# A three-helix minibinder on a FadR family regulator

The binder covered a largely helical surface of a FadR family transcriptional regulator from Chloroflexota, where hydrophobic patches lay between stretches of charged side chains. All structures and changes in binding came from computation, not experiment.

Target sequence: MSASTPPEITPIEREQRLYERVADKILTLIEDGAWRPGDRLPPERELAQGFGVSRTVVREAVKVLEARGILESITGSGVYVRGPDSSLVSQSLQTYLQLLPDENTEFKIAEIRRVLEGEIAALAALRATPEQRRELQTIYAEMQHYAGSARTLADLDFRFHLALAHATHNDLFSVLLTPLMEQLREYFLVNWDNYGGPLEPVFEQHKAILDAVCSGDAEGARRAMIEHLAFSEKLMRERVAEKARTRA

Starting design, 94 residues: SSDASILYRYLFFIISLAADFQSDDDDDDDDDDDEWYYRYLKRYEKRLRREARKYASRDPSDPDARAFYRIILVLLLIAREFLRLYRRRRRRKR

Co-folded model of the target and the binder:
């Protein structure tokens, strides 16, 4: 019986191609802020010299990063670090949500909303301008006077939550929340065509959020939003359970 | 601010993964491409964990620090879900 550990036979690590290593280095420089959105990269010759590789290797590395939307070539001008494009960000995240392989996408969206929207409401309470407060009030008034289609209610709900995100004056919240709310709107249209539950709790919850935001009550806004999201998720779970019983 | 710019760059990288994942052609599987994306995504997730520790150690009453921490948590959730999807794709193709 051997007292020593037998030699470990492990897979040989796959050798990374040279252009992949150059792309990694360029990406690191961008991530560390050495090159910022809108900055022009040095010409291929200078990059090749600096990295100690051929121009062909640099060209392939740049091509990879262009394909990923990180770099952009402008004819006659050069290669630039591509700036954030909020519509591209939203479109790509929406594509990700459509690629999710299971039937509980709505609950994954709800998880993300729980992480974000309490803080969105709190920041909106601190940062909303008088104009933004009036916008929220207008949306709520439209919700109260509406008596009909699930689409219109979903659209008003969408507008209310996105107006809160805008009122944070941190555009990352709007960028993240927009595709989530678009996907959730479609879920409601499919599953809530004829909402059979009482609307009064939903209206009361939106009013509680609105009142806290308009009075500058950050903690109150956070709590009201968290309570609203918990109620919404409860209704989603009840709907899933109801459909399972009907099918059985 | 410089903090928001860094988070925008991390978000921008996640976007490129979604576009590539959608465009994958089942007829022409290349494990090297999946390995590329997996390595980039692992590196990105590691950087997000570092940023999360940075913001978790700041004054909990600072609303900007709280906001960035929450944004980083969402980015981590998304990155980890892409890691799961790429692991499944790699296993299926092997």
């Amino acid at each position: 019986m051997s007292a020593s550990t037998p030699p470990e036979i492990t897979p040989i690590e796959r050798e990374q191609r040279l252009y992949e290593r150059v792309a990694d280095k360029i990406l690191t420089l961008i991530e560390d802020g050495a090159w910022r959105p809108g900055d022009r990269l040095p010409p291929e010759r200078e990059l090749a010299q600096g990295f100690g590789v051929s121009r062909t290797v640099v060209r392939e590395a740049v091509k990879v990063l262009e394909a990923r939307g990180i770099l952009e070539s402008i004819t006659g001008s050069g290669v630039y670090v591509r700036g954030p494009d909020s519509s591209l960000v939203s479109q790509s995240l929406q594509t990700y949500l459509q690629l999710l392989p299971d039937e509980n996408t709505e609950f994954k969206i709800a998880e993300i909303r729980r992480v974000l929207e309490g803080e969105i409401a709190a920041l909106a309470a601190l940062r909303a301008t008088p104009e933004q407060r009036r916008e929220l009030q207008t949306i709520y008034a439209e919700m109260q006077h509406y008596a009909g289609s699930a689409r219109t209610l979903a659209d008003l709900d969408f507008r209310f939550h996105l107006a809160l995100a805008h009122a944070t004056h941190n555009d990352l919240f709007s960028v993240l929340l927009t595709p989530l709310m678009e996907q959730l709107r479609e879920y409601f249209l499919v599953n809530w065509d004829n909402y059979g539950g009482p609307l009064e709790p939903v209206f009361e919850q939106h009013k509680a959020i609105l009142d806290a935001v308009c009075s500058g009550d950050a903690e109150g806004a956070r709590r009201a939003m968290i309570e609203h999201l918990a109620f919404s998720e409860k209704l989603m779970r009840e709907r899933v359970a109801e459909k399972a019983r009907t099918r059985a | 601010s410089s903090d928001a710019s860094i988070l925008y760059r991390y978000l921008f990288f996640i976007i490129s993964l979604a576009a590539d994942f959608q465009s994958d052609d089942d007829d022409d599987d290349d494990d090297d491409d999946d390995e590329w994306y997996y390595r980039y995504l692992k590196r990105y997730e590691k950087r997000l964990r570092r940023e999360a520790r940075k913001y978790a150690s700041r004054d909990p009453s600072d609303p900007d620090a709280r906001a960035f921490y929450r944004i980083i948590l969402v980015l981590l959730l998304i990155a980890r879900e892409f890691l799961r999807l790429y692991r499944r794709r790699r296993r299926r193709k092997r």

Each mutant was compared with the working design, the best one so far. Replacements always refer to the binder.

## 1. D64S, E81Y and R94F

This combination amounted to a large loss in predicted binding. On helix 3, Asp64 and Glu81 had formed salt bridges with the target's Arg127 and Lys108, respectively, while Arg94, in a loop, had no steady partner. Removing the carboxylates may have been costly, but the mutant could not be placed reliably on the target.

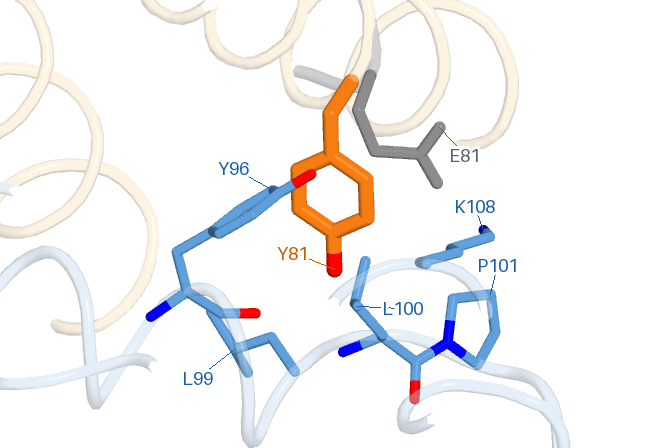
E81Y overlaid on the earlier pose near target Tyr96, Leu100 and Lys108, with the old side chain gray, the new one orange and target residues blue. Each close-up shows one of several predicted models, with close polar atoms joined by dashes; a bond that most other predictions lack is treated as absent in the text.

## 2. R39L, L77I and F82K

The mutant was predicted to bind worse, and its position was uncertain. Arg39, on helix 2, had only grazed the target's Gln16. On helix 3, Leu77 had rested against target Glu111 and Phe82 against target Tyr96. Isoleucine is a conservative substitute, whereas lysine trades a ring for a charge, perhaps a poor match for that aromatic neighbor.

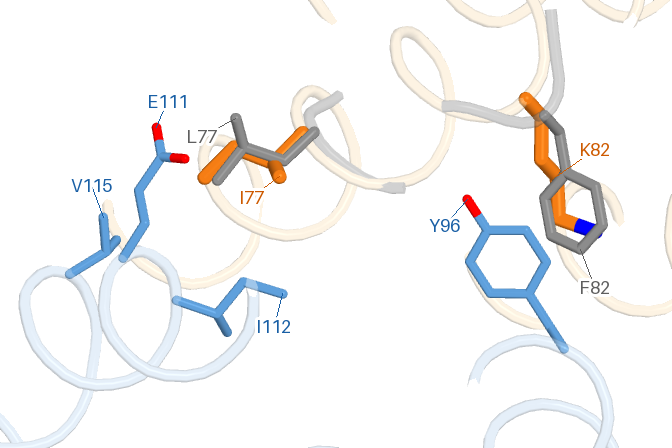
L77I and F82K with target Tyr96, Glu111, Ile112 and Val115.

## 3. Q22R, D31K and D64N

Relative to the working design, these replacements gave a poorer predicted binder, with no dependable pose. Gln22, on helix 1, had touched the target's Thr95, and Asp31, on helix 2, had no lasting contact. Asparagine at 64 preserved the shape of aspartate without its charge, so losing the attraction to target Arg127 was again a possible cause.

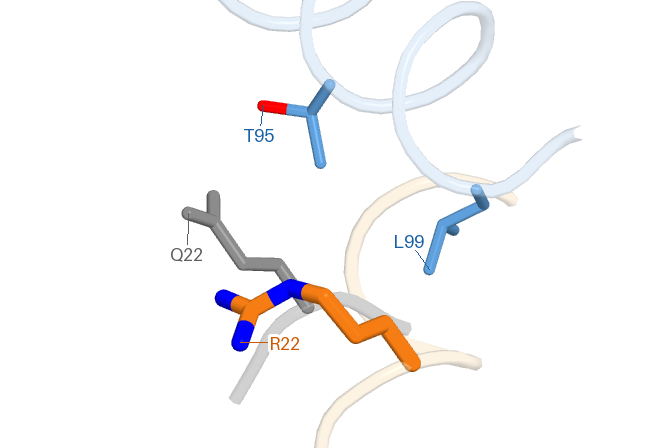
Q22R beside target Thr95 and Leu99.

## 4. F12N, S16Q and D64W

Here the calculations indicated a severe loss of binding and left the pose unresolved. Phe12, on helix 1, had lain against the target's Gly69, Ile70 and Arg82 through Pro84, a surface that a small, polar asparagine would probably cover poorly. Ser16 had only brushed target Arg68, and tryptophan at 64 could form no salt bridge.

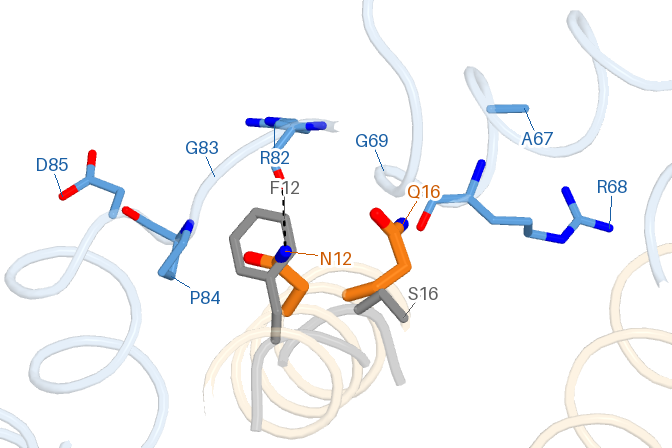
F12N and S16Q near target Arg68, Gly69, Arg82 and Pro84.

## 5. F21L, I71V and R94K

This mutant was expected to bind more weakly. On helix 1, leucine at 21 lost the phenylalanine's contact with target Leu99. On helix 3, valine at 71 still met target Phe173 and Leu176 but no longer reached Leu172. Position 94 stayed free, and the binder's Tyr40 lost its hydrogen bond to target Asp24. Reduced hydrophobic contact was a plausible explanation.

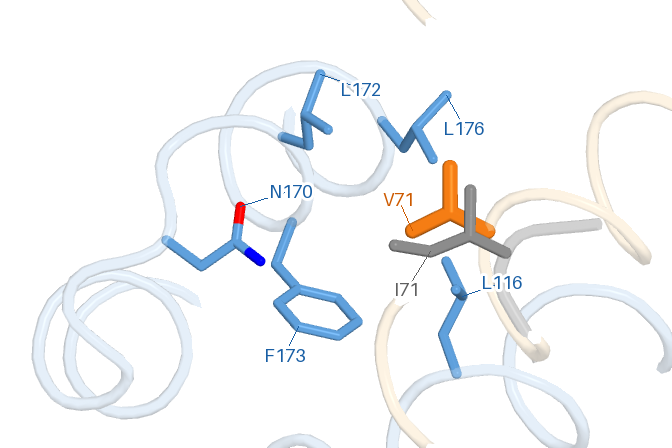
I71V with target Leu172, Phe173 and Leu176.

## 6. Y37W, D64P and F68I

Against the working design, these replacements produced a far poorer predicted binder that could not be positioned with confidence. Tyr37, on helix 2, had leaned on the target's Arg68, while the binder's Phe68 had scarcely met target Asn170. Proline at 64 removed the charge and may also have distorted helix 3.

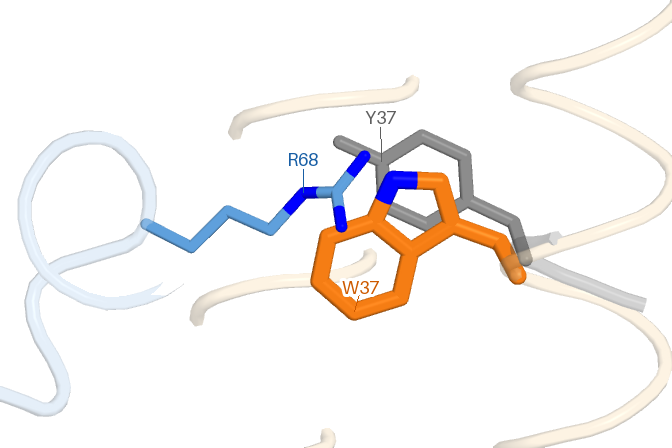
Y37W beside target Arg68.

## 7. F13Y, Y40R and L85Q

Together these brought a large gain in predicted binding, and the mutant became the working design. Tyr40 had hydrogen-bonded to the target's Asp24. Arginine instead formed salt bridges with Asp24 and Glu31 and a hydrogen bond to Thr28, while still lying against Leu27. Its long chain and charged tip seemed well suited to a leucine flanked by acids.

Tyr13 kept the phenylalanine's contacts with target Leu27 and Ile70 and added Ile30 and Glu31. Gln85, on helix 3, largely gave up the leucine's packing on target Tyr96 and Pro101. The binder's Asp20 also paired with target Arg68. The individual contributions could not be separated.

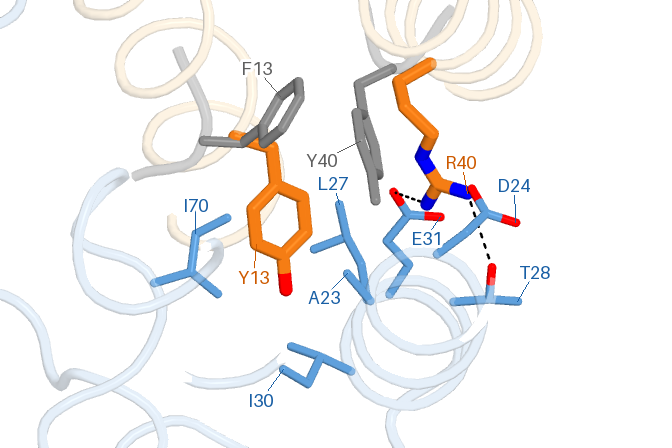
Y40R and F13Y with target Asp24, Leu27, Thr28, Glu31 and Ile70.

## 8. D31P, R40V and I71E

The mutant was predicted to bind much worse and had no trustworthy pose. Valine could not reproduce the salt bridges of Arg40, and glutamate put a charge where Ile71 had met the target's Leu172, Phe173 and Leu176. Asp31 had barely reached target Arg14, but proline there could have disturbed helix 2.

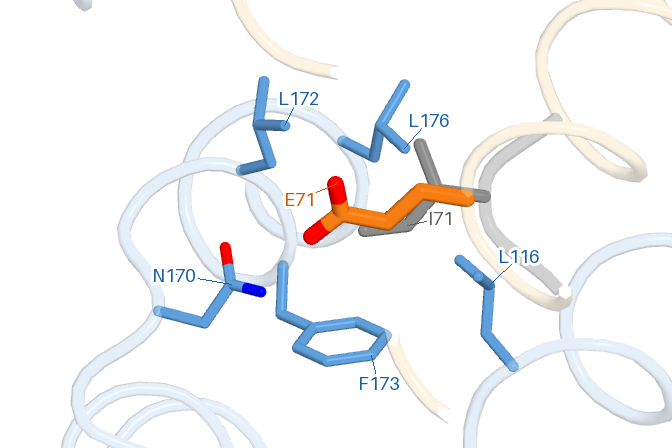
I71E overlaid on the earlier pose, with target Leu172, Phe173 and Leu176.

## 9. A4Q, D20P and W36F

These replacements gave a predicted binder equivalent to the working design, which was retained. On helix 1, Gln4 settled against target Leu172. Pro20 still touched target Arg68 without the salt bridge, while the binder's Ser16 and Leu17 gained backbone hydrogen bonds to that arginine. On helix 2, Phe36 kept target Asp24 but exchanged Leu27 and Arg68 for Glu20 and Ala23. Gains and losses apparently balanced.

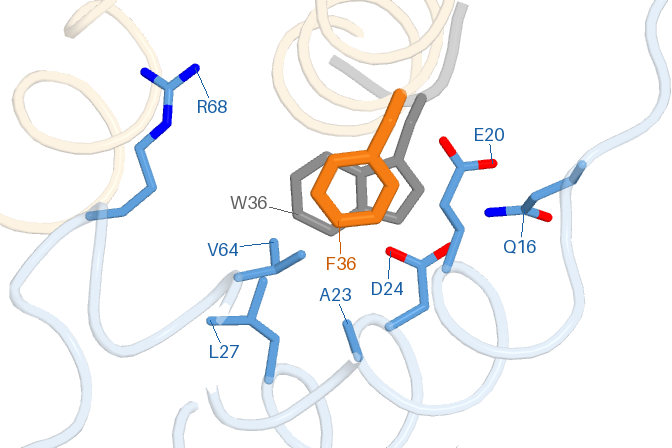
W36F among target Glu20, Ala23, Asp24, Leu27 and Arg68.

## 10. L7F, Y8W and F12K

This set of helix 1 replacements meant a large loss in predicted binding. Phe7 barely reached the target's Leu172, on which leucine had packed. Trp8 kept the tyrosine's contacts and added target Ser86. Lys12 hydrogen-bonded to the backbone of target Gly69 and Arg82 but lost Val89. As with asparagine, a polar group at 12 may have been a poor substitute for the ring.

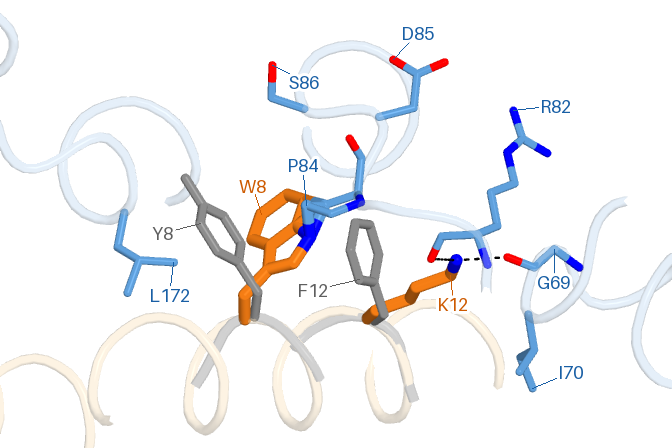
Y8W and F12K with target Gly69, Arg82, Pro84, Ser86 and Leu172.

## 11. Y8L, R70K and V74A

This mutant was predicted to bind better and was carried forward. Leu8 kept target Leu172 and exchanged Pro84 and Val175 for Val89. On helix 3, Lys70 retained target Glu119 but lost Val115, and Ala74 retained only Leu116 from the valine's hydrophobic patch. The binder's Arg88 gained a salt bridge with target Asp102. Smaller side chains may have let the helices seat differently, but the contacts alone did not explain the gain.

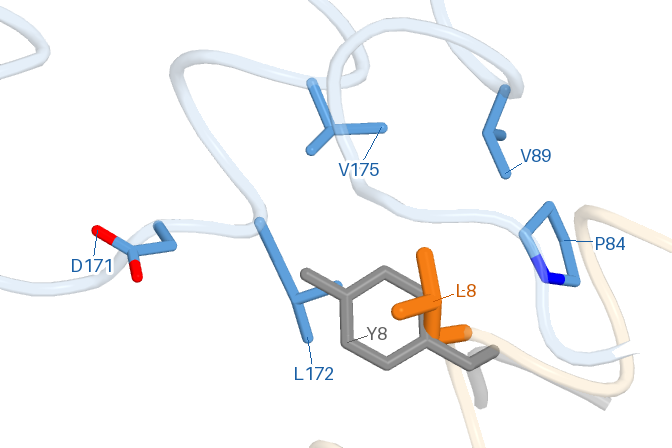
Y8L with target Pro84, Val89, Leu172 and Val175.

## 12. A4Q, Q22L and S23A

Compared with the working design, which stayed in place, predicted binding was about the same. Gln4 lost the alanine's contact with target Leu172, Leu22 packed against target Tyr96, and Ala23 grazed target Leu99. The pose shifted, moving the binder's Leu7 from target Leu172 to Glu31, so the placement of helix 1 was somewhat uncertain.

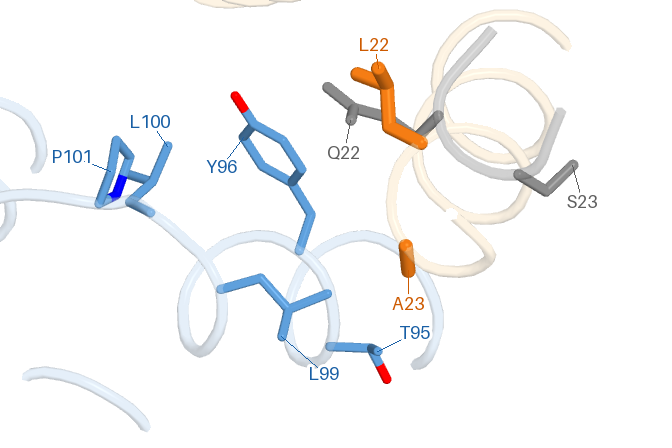
Q22L and S23A near target Tyr96 and Leu99.

## 13. D20P, W36F and L77I

These made no real difference to predicted binding and were not kept. Pro20 again gave up the salt bridge with target Arg68, and Phe36 lost both target Leu27 and the indole's hydrogen bond to Asp24. Ile77 added target Val115 to Glu111 and Ile112. Its tolerance here suggested that the other replacements lay behind the loss in mutant 2.

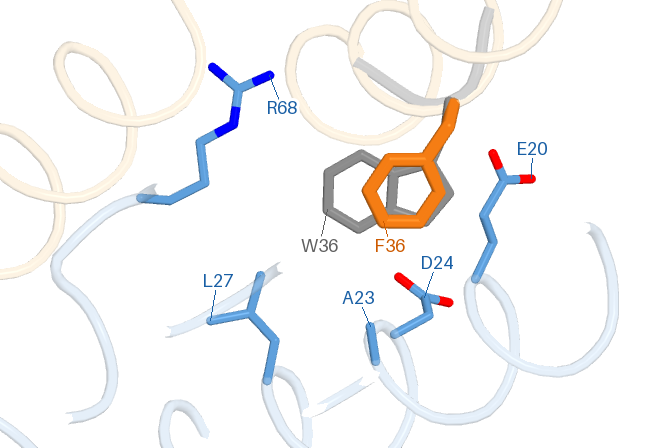
W36F with target Glu20, Asp24 and Leu27.

## 14. Q22L, D33E and W36F

The mutant was predicted to bind about as well and was not adopted. Leu22 again met target Tyr96. On helix 2, Glu33 escaped the aspartate's unfavorable proximity to target Glu20, and Phe36 moved from target Glu20, Asp24 and Leu27 to Arg68. Loss of the binder's Arg88 salt bridge may have offset any benefit.

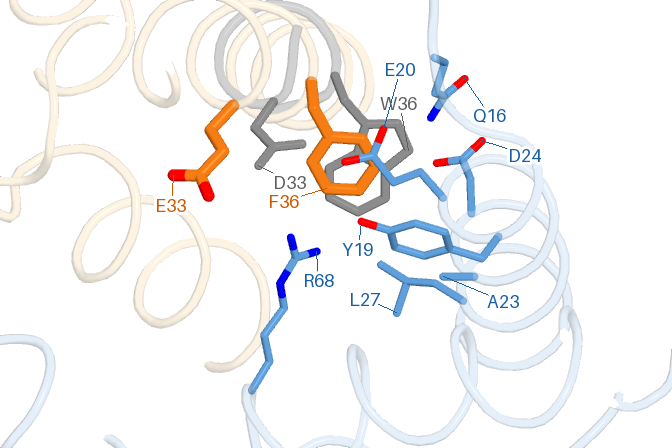
W36F and D33E near target Glu20, Asp24, Leu27 and Arg68.

## What the surface favors

The best design was mutant 11, which combined Y8L, R70K and V74A with F13Y, Y40R and L85Q. It was predicted to bind far better than the start, with a confidently modelled interface.

Final sequence: SSDASILLRYLFYIISLAADFQSDDDDDDDDDDDEWYYRRLKRYEKRLRREARKYASRDPSDPDARAFYKIILALLLIAREFLRQYRRRRRRKR

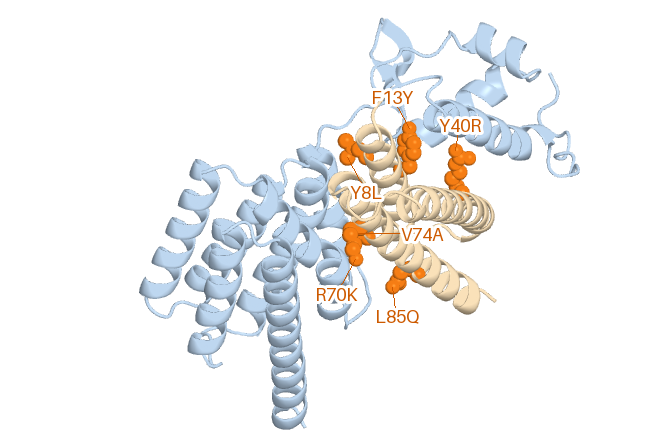
The whole final complex, with the target pale blue, the binder pale orange and side chains that differ from the start as orange spheres.

Because replacements came in groups, the preferences of single positions remain inferences. The predictions favored hydrophobic residues along helix 1: leucines at 7, 8 and 11 for the target's Val89, Leu172 and Leu176, and rings at 12 and 13 beside target Ile70. On helix 2 they favored arginine at 40, between target Asp24 and Glu31. On helix 3 they favored isoleucine at 71 against target Leu172 and Phe173, with acids at 64 and 81 facing target Arg127 and Lys108.

More contact was not always better, since alanine sufficed at 74, and positions 4, 20 and 36 tolerated change. The predictions argued against removing the charge at 64, placing polar groups at 12, shortening or charging 71, and crowding 7 and 8 with large rings.